# Substitutions in a minibinder against an HTH LytTR-type domain

The target is the HTH LytTR-type domain-containing protein from Flavobacteriales bacterium.

Target sequence: MCDEAVFVRDGTQHVRVQVNDILYIEADDNSAHLHTTQRSYTVPRMLKDILDELPAGRLERVHRSYAVNLECVKAISDNGLHVGERWLPIGRHFKGQVMTKLRLL

Starting binder sequence: MPLTPSQLRMYRYGSRFLQRMRSELAIFTEAERRLKALDRQLLAEARTPNQVFGLIMNFLDESNEEFRRRFRRPVKAVRRRFAHWQHHQ

Modelled complex:
Amino acid sequence: MCDEAVFVRDGTQHVRVQVNDILYIEADDNSAHLHTTQRSYTVPRMLKDILDELPAGRLERVHRSYAVNLECVKAISDNGLHVGERWLPIGRHFKGQVMTKLRLL
Amino acid sequence: MPLTPSQLRMYRYGSRFLQRMRSELAIFTEAERRLKALDRQLLAEARTPNQVFGLIMNFLDESNEEFRRRFRRPVKAVRRRFAHWQHHQ
Repeated sequence: MCDEAVFVRDGTQHVRVQVNDILYIEADDNSAHLHTTQRSYTVPRMLKDILDELPAGRLERVHRSYAVNLECVKAISDNGLHVGERWLPIGRHFKGQVMTKLRLL
Repeated sequence: MPLTPSQLRMYRYGSRFLQRMRSELAIFTEAERRLKALDRQLLAEARTPNQVFGLIMNFLDESNEEFRRRFRRPVKAVRRRFAHWQHHQ
């Protein structure tokens, strides 16, 4: 449905990555690991800079080190989010905003 | 008698060196305090590997940039080990 995408450098080419396919992004010093439904990409950009290039509101920063597509969260436990094959912690300073966007019954 | 230019340069060097050492000591003293608090929190609250990892990562997130820079490599090792554990669960 939503067709928004970004191009990620992978070797000698830029690969089209659908924003809906991005599960989470992990910061790693001056780089970040973009985890998608297909595979992971390493981007030589800081997490903040990557989020600035993405359509607003599509990924939520949940920790200094993590941004998550909240639509792809499978479960919430232990003050963290299950997404893909990972559990990722919610940072203290991010918890309020994250919990507001999760529709907890 | 007034200090020579050479003596003044040595005094300034010594003063900057002491300032660097004082900053390093302050970093270690604060780190020790925070680590003791983290240790107590782990004993009181952590029941699962997720909770242990989450507390460690939030501790690091709340640390100053100098501390994060100094412990960058050990932190990468912890993140890799936790990811490996999650994958093999």

All structures and binding outcomes described here are computed, not measured.

## Helix 4 and positions outside the interface

The first mutant changes binder A to L at position 83 and Q to M at position 86. A83 grazes target R86, while binder Q86 hydrogen-bonds to target R86 and the target W87 backbone. Predicted affinity is sharply down. No reliable complex emerges, possibly because methionine cannot replace the amide's hydrogen bonds. The starting design remains the template, the best design so far.

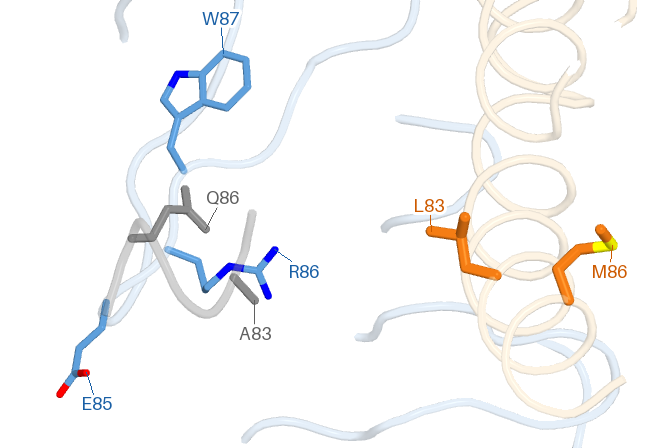
Q to M at position 86 and A to L at position 83, overlaid on the earlier pose near target E85, R86 and W87, with old side chains gray, new ones orange and target residues blue. The close-ups each come from a single predicted structure, whose polar contacts are dashed; the text follows the consensus of the predictions, so the two can differ.

Next come Y to F at position 11, which lacks steady target contact, and H to K at position 87, which grazes target E85. The binder ends up binding better in the prediction, and both substitutions enter the template. K87 rests against target E85 and R86; a long cationic side chain may suit the glutamate, although its effect is not isolated.

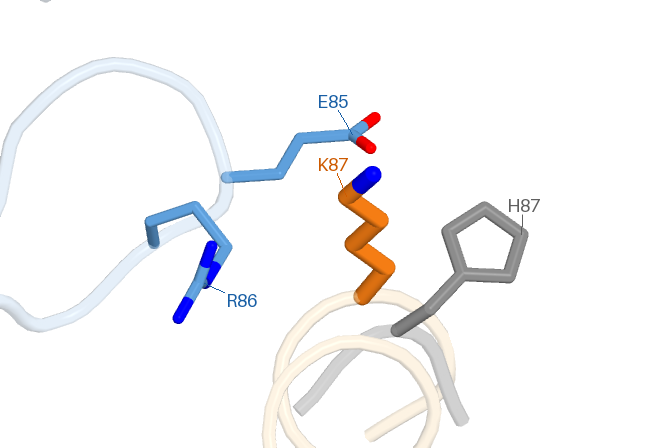
H to K at position 87, beside target E85 and R86.

E to P at position 65, R to I at position 79 and K to H at position 87 replace residues that contact target R64, E26/A27 and E85/R86, respectively. This variant is predicted to be a much weaker binder than the template. Its placement is uncertain; lost salt bridges and proline in a helix are both plausible causes.

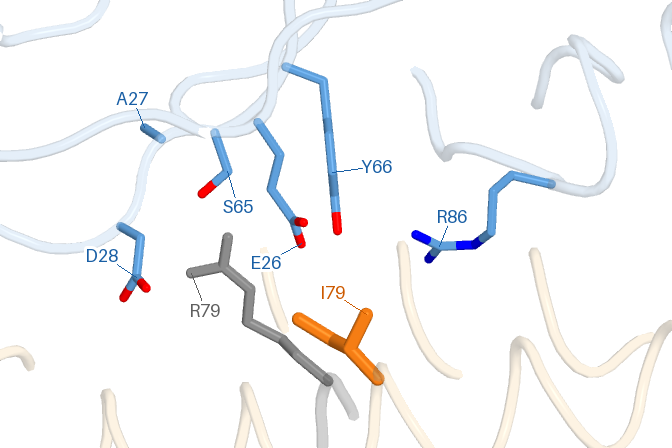
R to I at position 79, overlaid on the earlier pose near target E26, A27 and D28.

E to R at position 32 in helix 2 and F to L at position 71 in helix 4 alter residues without persistent target contacts. Computed affinity is sharply up, and both are carried forward. Neither new residue engages the target, so contacts do not explain the gain.

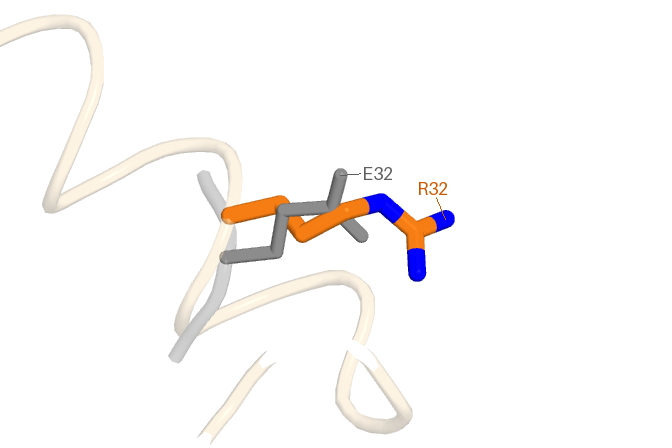
E to R at position 32, with no target residue close enough to draw.

Y to F at position 13, V to L at position 78 and R to E at position 81 also lie outside the interface. With these, the binder ends up binding far worse in the model. The new residues stay clear of the target, but binder F53 and Q86 lose packing against target W87, as does A83 against target R86, while F82 gains it against target W87. This suggests an indirect shift in seating.

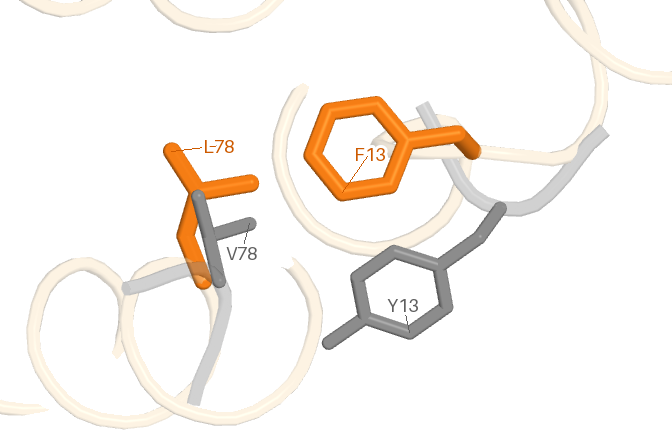
Y to F at position 13 and V to L at position 78, with no target residue nearby.

Another mutant combines Q to E at position 51, L to P at position 60 and A to R at position 83. Q51 hydrogen-bonds to target D78, L60 has no regular target partner, and A83 lies against target R86. The variant is a far weaker predicted binder than the template. It finds no dependable pose, perhaps through repulsion from target D78 or R86, or proline disrupting helix 3.

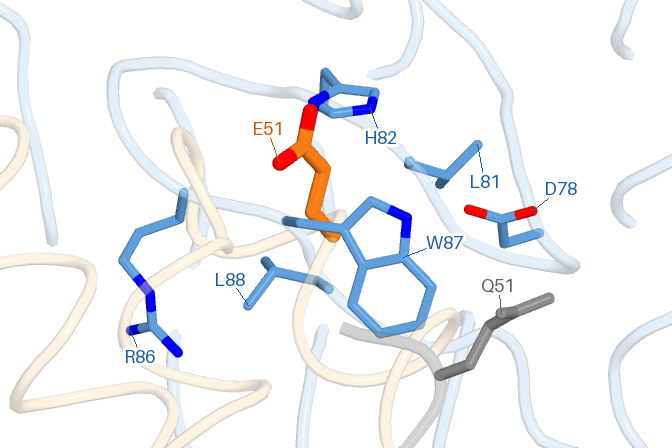
Q to E at position 51, overlaid on the earlier pose near target D78, H82 and W87.

Y to F at position 13 and R to E at position 81 recur with P to L at position 74, all sites without stable target contact. Predicted affinity is essentially flat, and the template stands. The new residues remain off the interface, while binder R79 trades its hydrogen bond to target A27 for a salt bridge to target D28, possibly an even exchange.

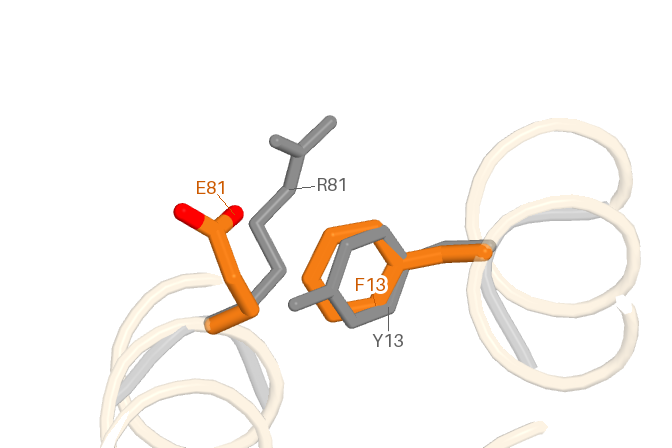
Y to F at position 13 and R to E at position 81, with no target residue in range.

## Charged contacts along helices 3 and 4

N to L at position 50, R to Y at position 79 and K to G at position 87 affect contacts with target W87, E26/A27 and E85/R86, respectively. As for this combination, the binder is expected to bind far worse. No pose is well defined; removing positive charges opposite target glutamates may contribute.

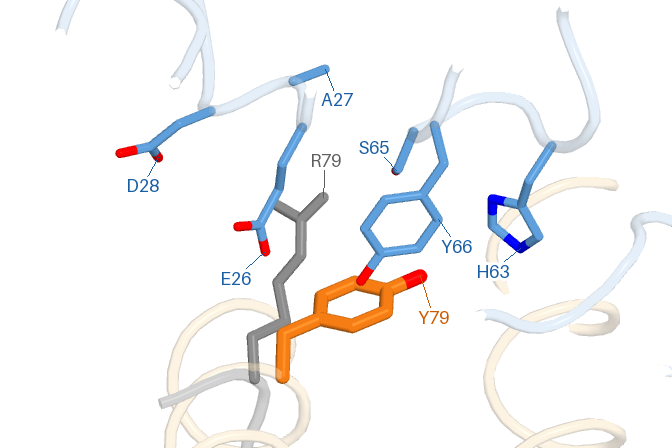
R to Y at position 79, near target E26, A27, D28 and Y66.

The next substitutions are D to A at position 61, E to A at position 62 and K to R at position 76. D61 contacts target H63 and R64, E62 pairs with target R92, and K76 bridges target D28 and D29. The variant is modelled as a much weaker binder than the template. It cannot be placed reliably. Arginine preserves charge but alters geometry, and the alanines remove acids facing a basic patch; either could matter.

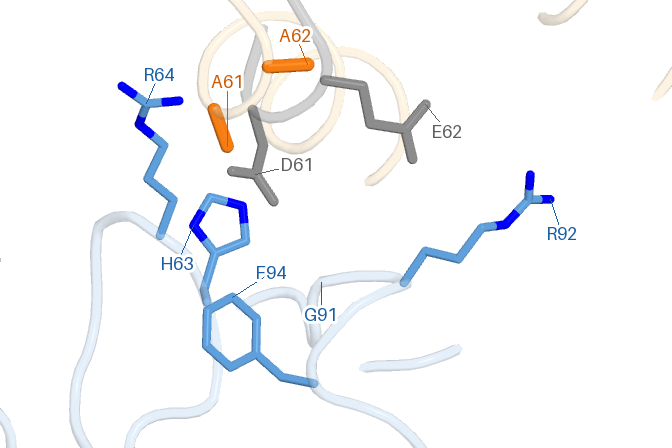
D to A at position 61 and E to A at position 62, near target H63, R64 and R92.

E to Q at position 62, R to P at position 68 and R to A at position 79 replace partners of target R92, R64 and E26/A27, respectively. Computed affinity drops steeply. The binding mode is unresolved, and a helical proline again accompanies lost salt bridges, so the causes cannot be separated.

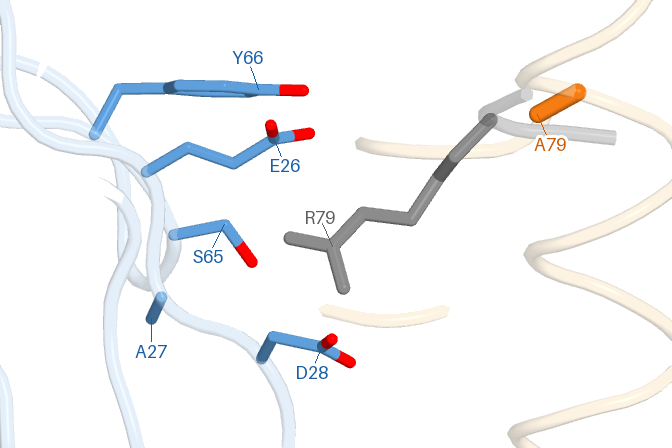
R to A at position 79, near target E26, A27 and D28.

L to F at position 18, outside the interface, is paired with A to R at position 83, which touches target R86. The binder ends up with far worse predicted binding. Binder R83 forms a salt bridge to target E26 but also presses against the positive target R86, and this repulsion may outweigh the new pairing.

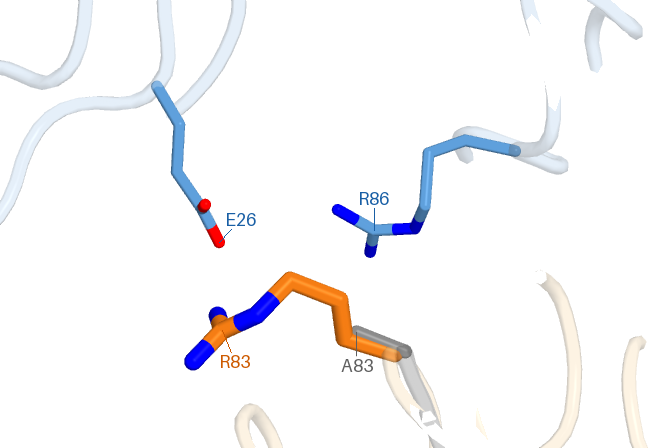
A to R at position 83, with target E26 and R86.

F to Y at position 53 alters a ring lying on target W87 and P89, and E to K at position 62 reverses the charge paired with target R92. This variant is about level with the template in predicted binding and is not retained. Y53 keeps the packing and hydrogen-bonds to target Y66, while K62 only brushes target R92. Gain and loss may cancel, or both may be small.

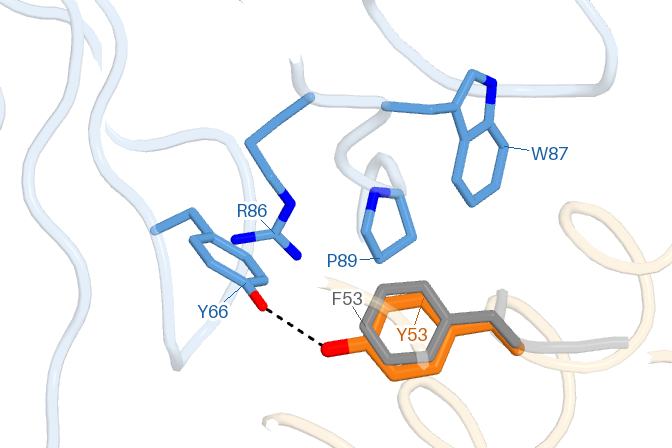
F to Y at position 53, with target Y66, W87 and P89.

Q to E at position 51 and A to R at position 83 revisit the contacts with target D78 and R86, now without proline at position 60. Modelled affinity is far down. Each new residue sits beside a like charge, a likely penalty despite a salt bridge from R83 to target E26. Binder N58 also loses its hydrogen bond to the target I90 backbone.

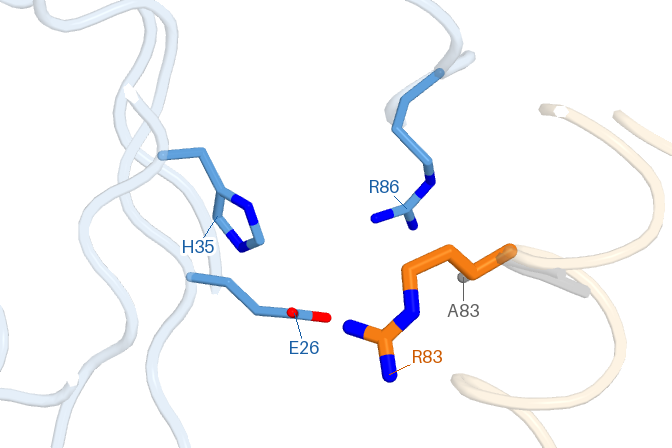
A to R at position 83, with target E26, H35 and R86.

## The surface around target W87 and outlying binder positions

N to S at position 64 changes a loop residue with no lasting target contact, and K to H at position 87 reverts the residue lying against target E85 and R86. As for this pair, computed binding ends up far worse. H87 hydrogen-bonds to target E85 but lacks lysine's packing. A preference for lysine fits the earlier mutants, though none tests it alone.

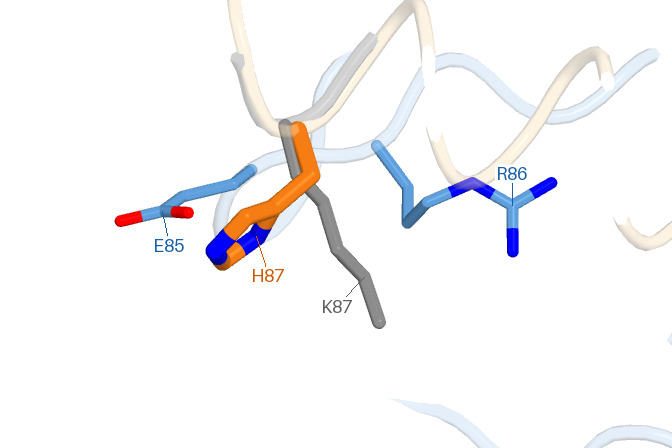
K to H at position 87, beside target E85 and R86.

F to W at position 53 and G to I at position 54 both face target W87 and P89, which F53 packs against and G54 scarcely reaches. The variant is predicted to bind much more weakly than the template. No convincing complex forms, suggesting too little room for the combined bulk.

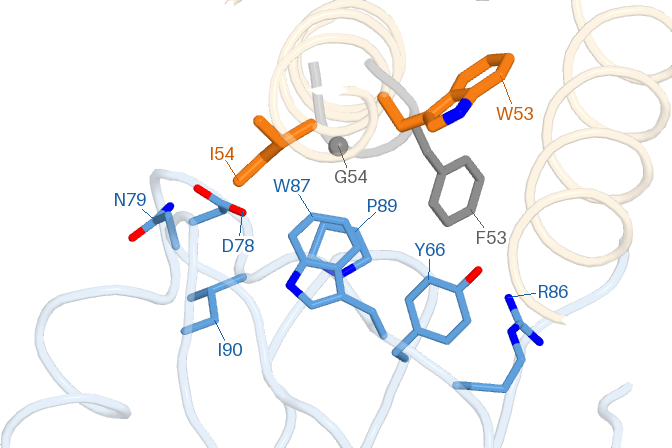
G to I at position 54 and F to W at position 53, near target Y66, W87 and P89.

F to P at position 53 and K to N at position 87 replace the side chains on target W87/P89 and E85/R86, respectively. Predicted affinity falls sharply. The pose is uncertain; proline removes the aromatic ring and may distort helix 3, while asparagine lacks lysine's reach and charge.

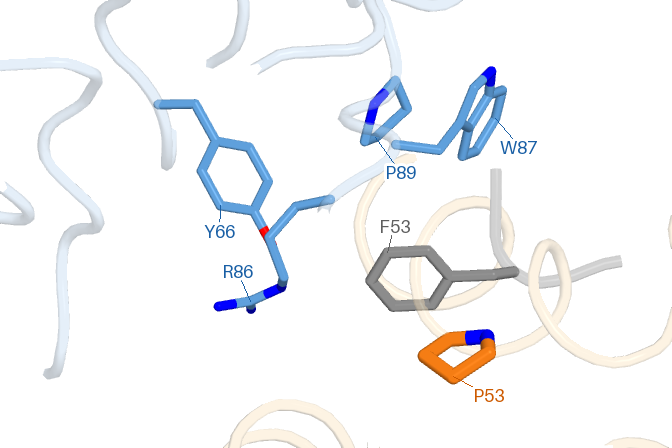
F to P at position 53, near target Y66, W87 and P89.

Q to E at position 19 in helix 1 joins V to L at position 78 and R to E at position 81, all away from the interface. The binder ends up binding better in the model and becomes the template. No new contact explains this. The same substitutions at 78 and 81 fare far worse alongside F13, so the outcome appears to depend on the accompanying change.

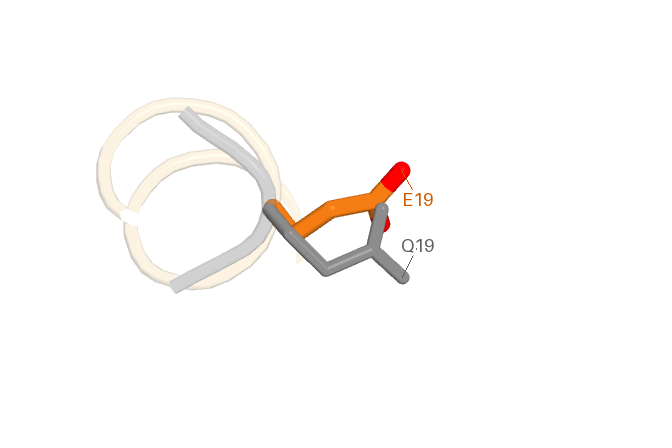
Q to E at position 19, with no target residue near enough to show.

R to T at position 79 replaces a residue that pairs with target E26 and hydrogen-bonds to the target A27 backbone, while A to Y at position 83 enlarges one touching target R86. This variant is a weaker predicted binder than the template. Y83 keeps its contact, but T79 only skims target E26, Y66 and R86, probably lacking the needed length and charge. Packing of binder M57 on target Y66 and binder K87 on target R86 also disappears.

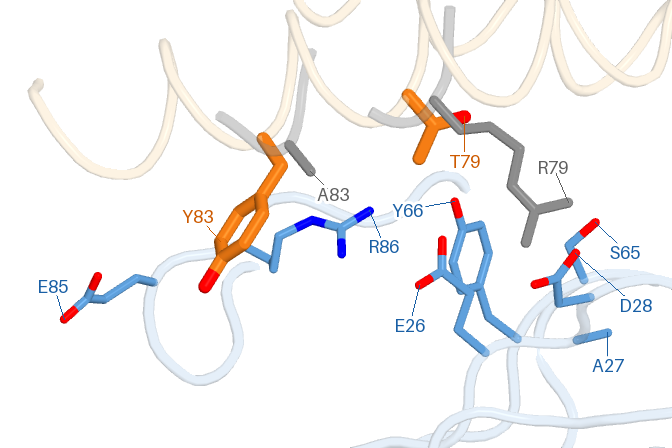
R to T at position 79 and A to Y at position 83, near target E26, A27, Y66 and R86.

N to Y at position 50 and Q to N at position 51 change partners of target W87 and D78, respectively. Computed affinity is sharply down. Y50 spreads over target D78, H82 and W87, N51 keeps only the hydrogen bond to target D78, and F82 meets target W87. However, binder Q86 loses its hydrogen bond to target R86, and K87 leaves target E85 and R86. Added bulk on helix 3 may unseat the end of helix 4.

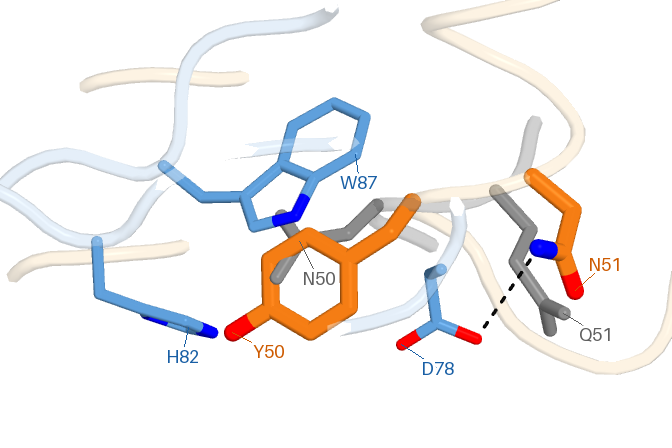
N to Y at position 50 and Q to N at position 51, with target D78, H82 and W87.

## The interface as a whole

The best design carries Y to F at position 11, Q to E at position 19, E to R at position 32, F to L at position 71, V to L at position 78, R to E at position 81 and H to K at position 87. It is predicted to bind far better than the starting design, with a confidently modelled interface.

Final binder sequence: MPLTPSQLRMFRYGSRFLERMRSELAIFTEARRRLKALDRQLLAEARTPNQVFGLIMNFLDESNEEFRRRLRRPVKALRREFAHWQKHQ

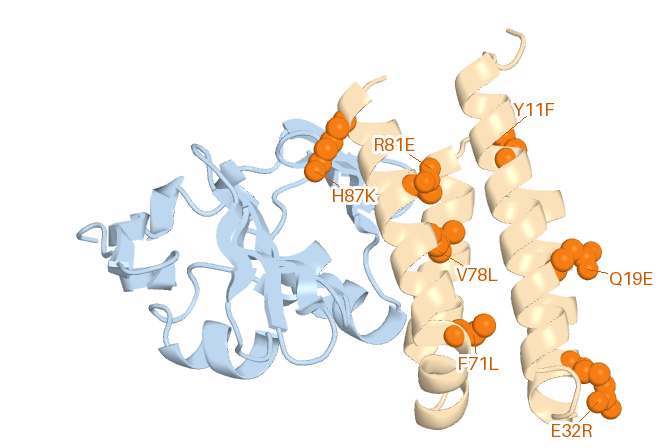
The final complex, with the target pale blue, the binder pale orange and side chains that differ from the start as orange spheres.

On helix 3, the predictions favor F, or possibly Y, at position 53 against target W87 and P89, with a small neighbor at 54. They favor the neutral amides N50, Q51 and N58 facing target W87, D78 and H63/I90, with M57 and D61 packed around target H63. E62 pairs with target R92, although this appears dispensable alongside Y53.

On helix 4, they favor acidic E65 opposite target R64, and long basic side chains at 72, 76 and 79 opposite target D29, D28 and E26. Small A83, hydrogen-bonding Q86 and cationic K87 complement target E85 through W87.

The predictions disfavor new prolines in these helices, like charges beside target D78 or R86, and extra bulk around positions 50, 53 and 54. These preferences are inferred from combined substitutions, and positions away from the target can also shift predicted binding greatly in either direction.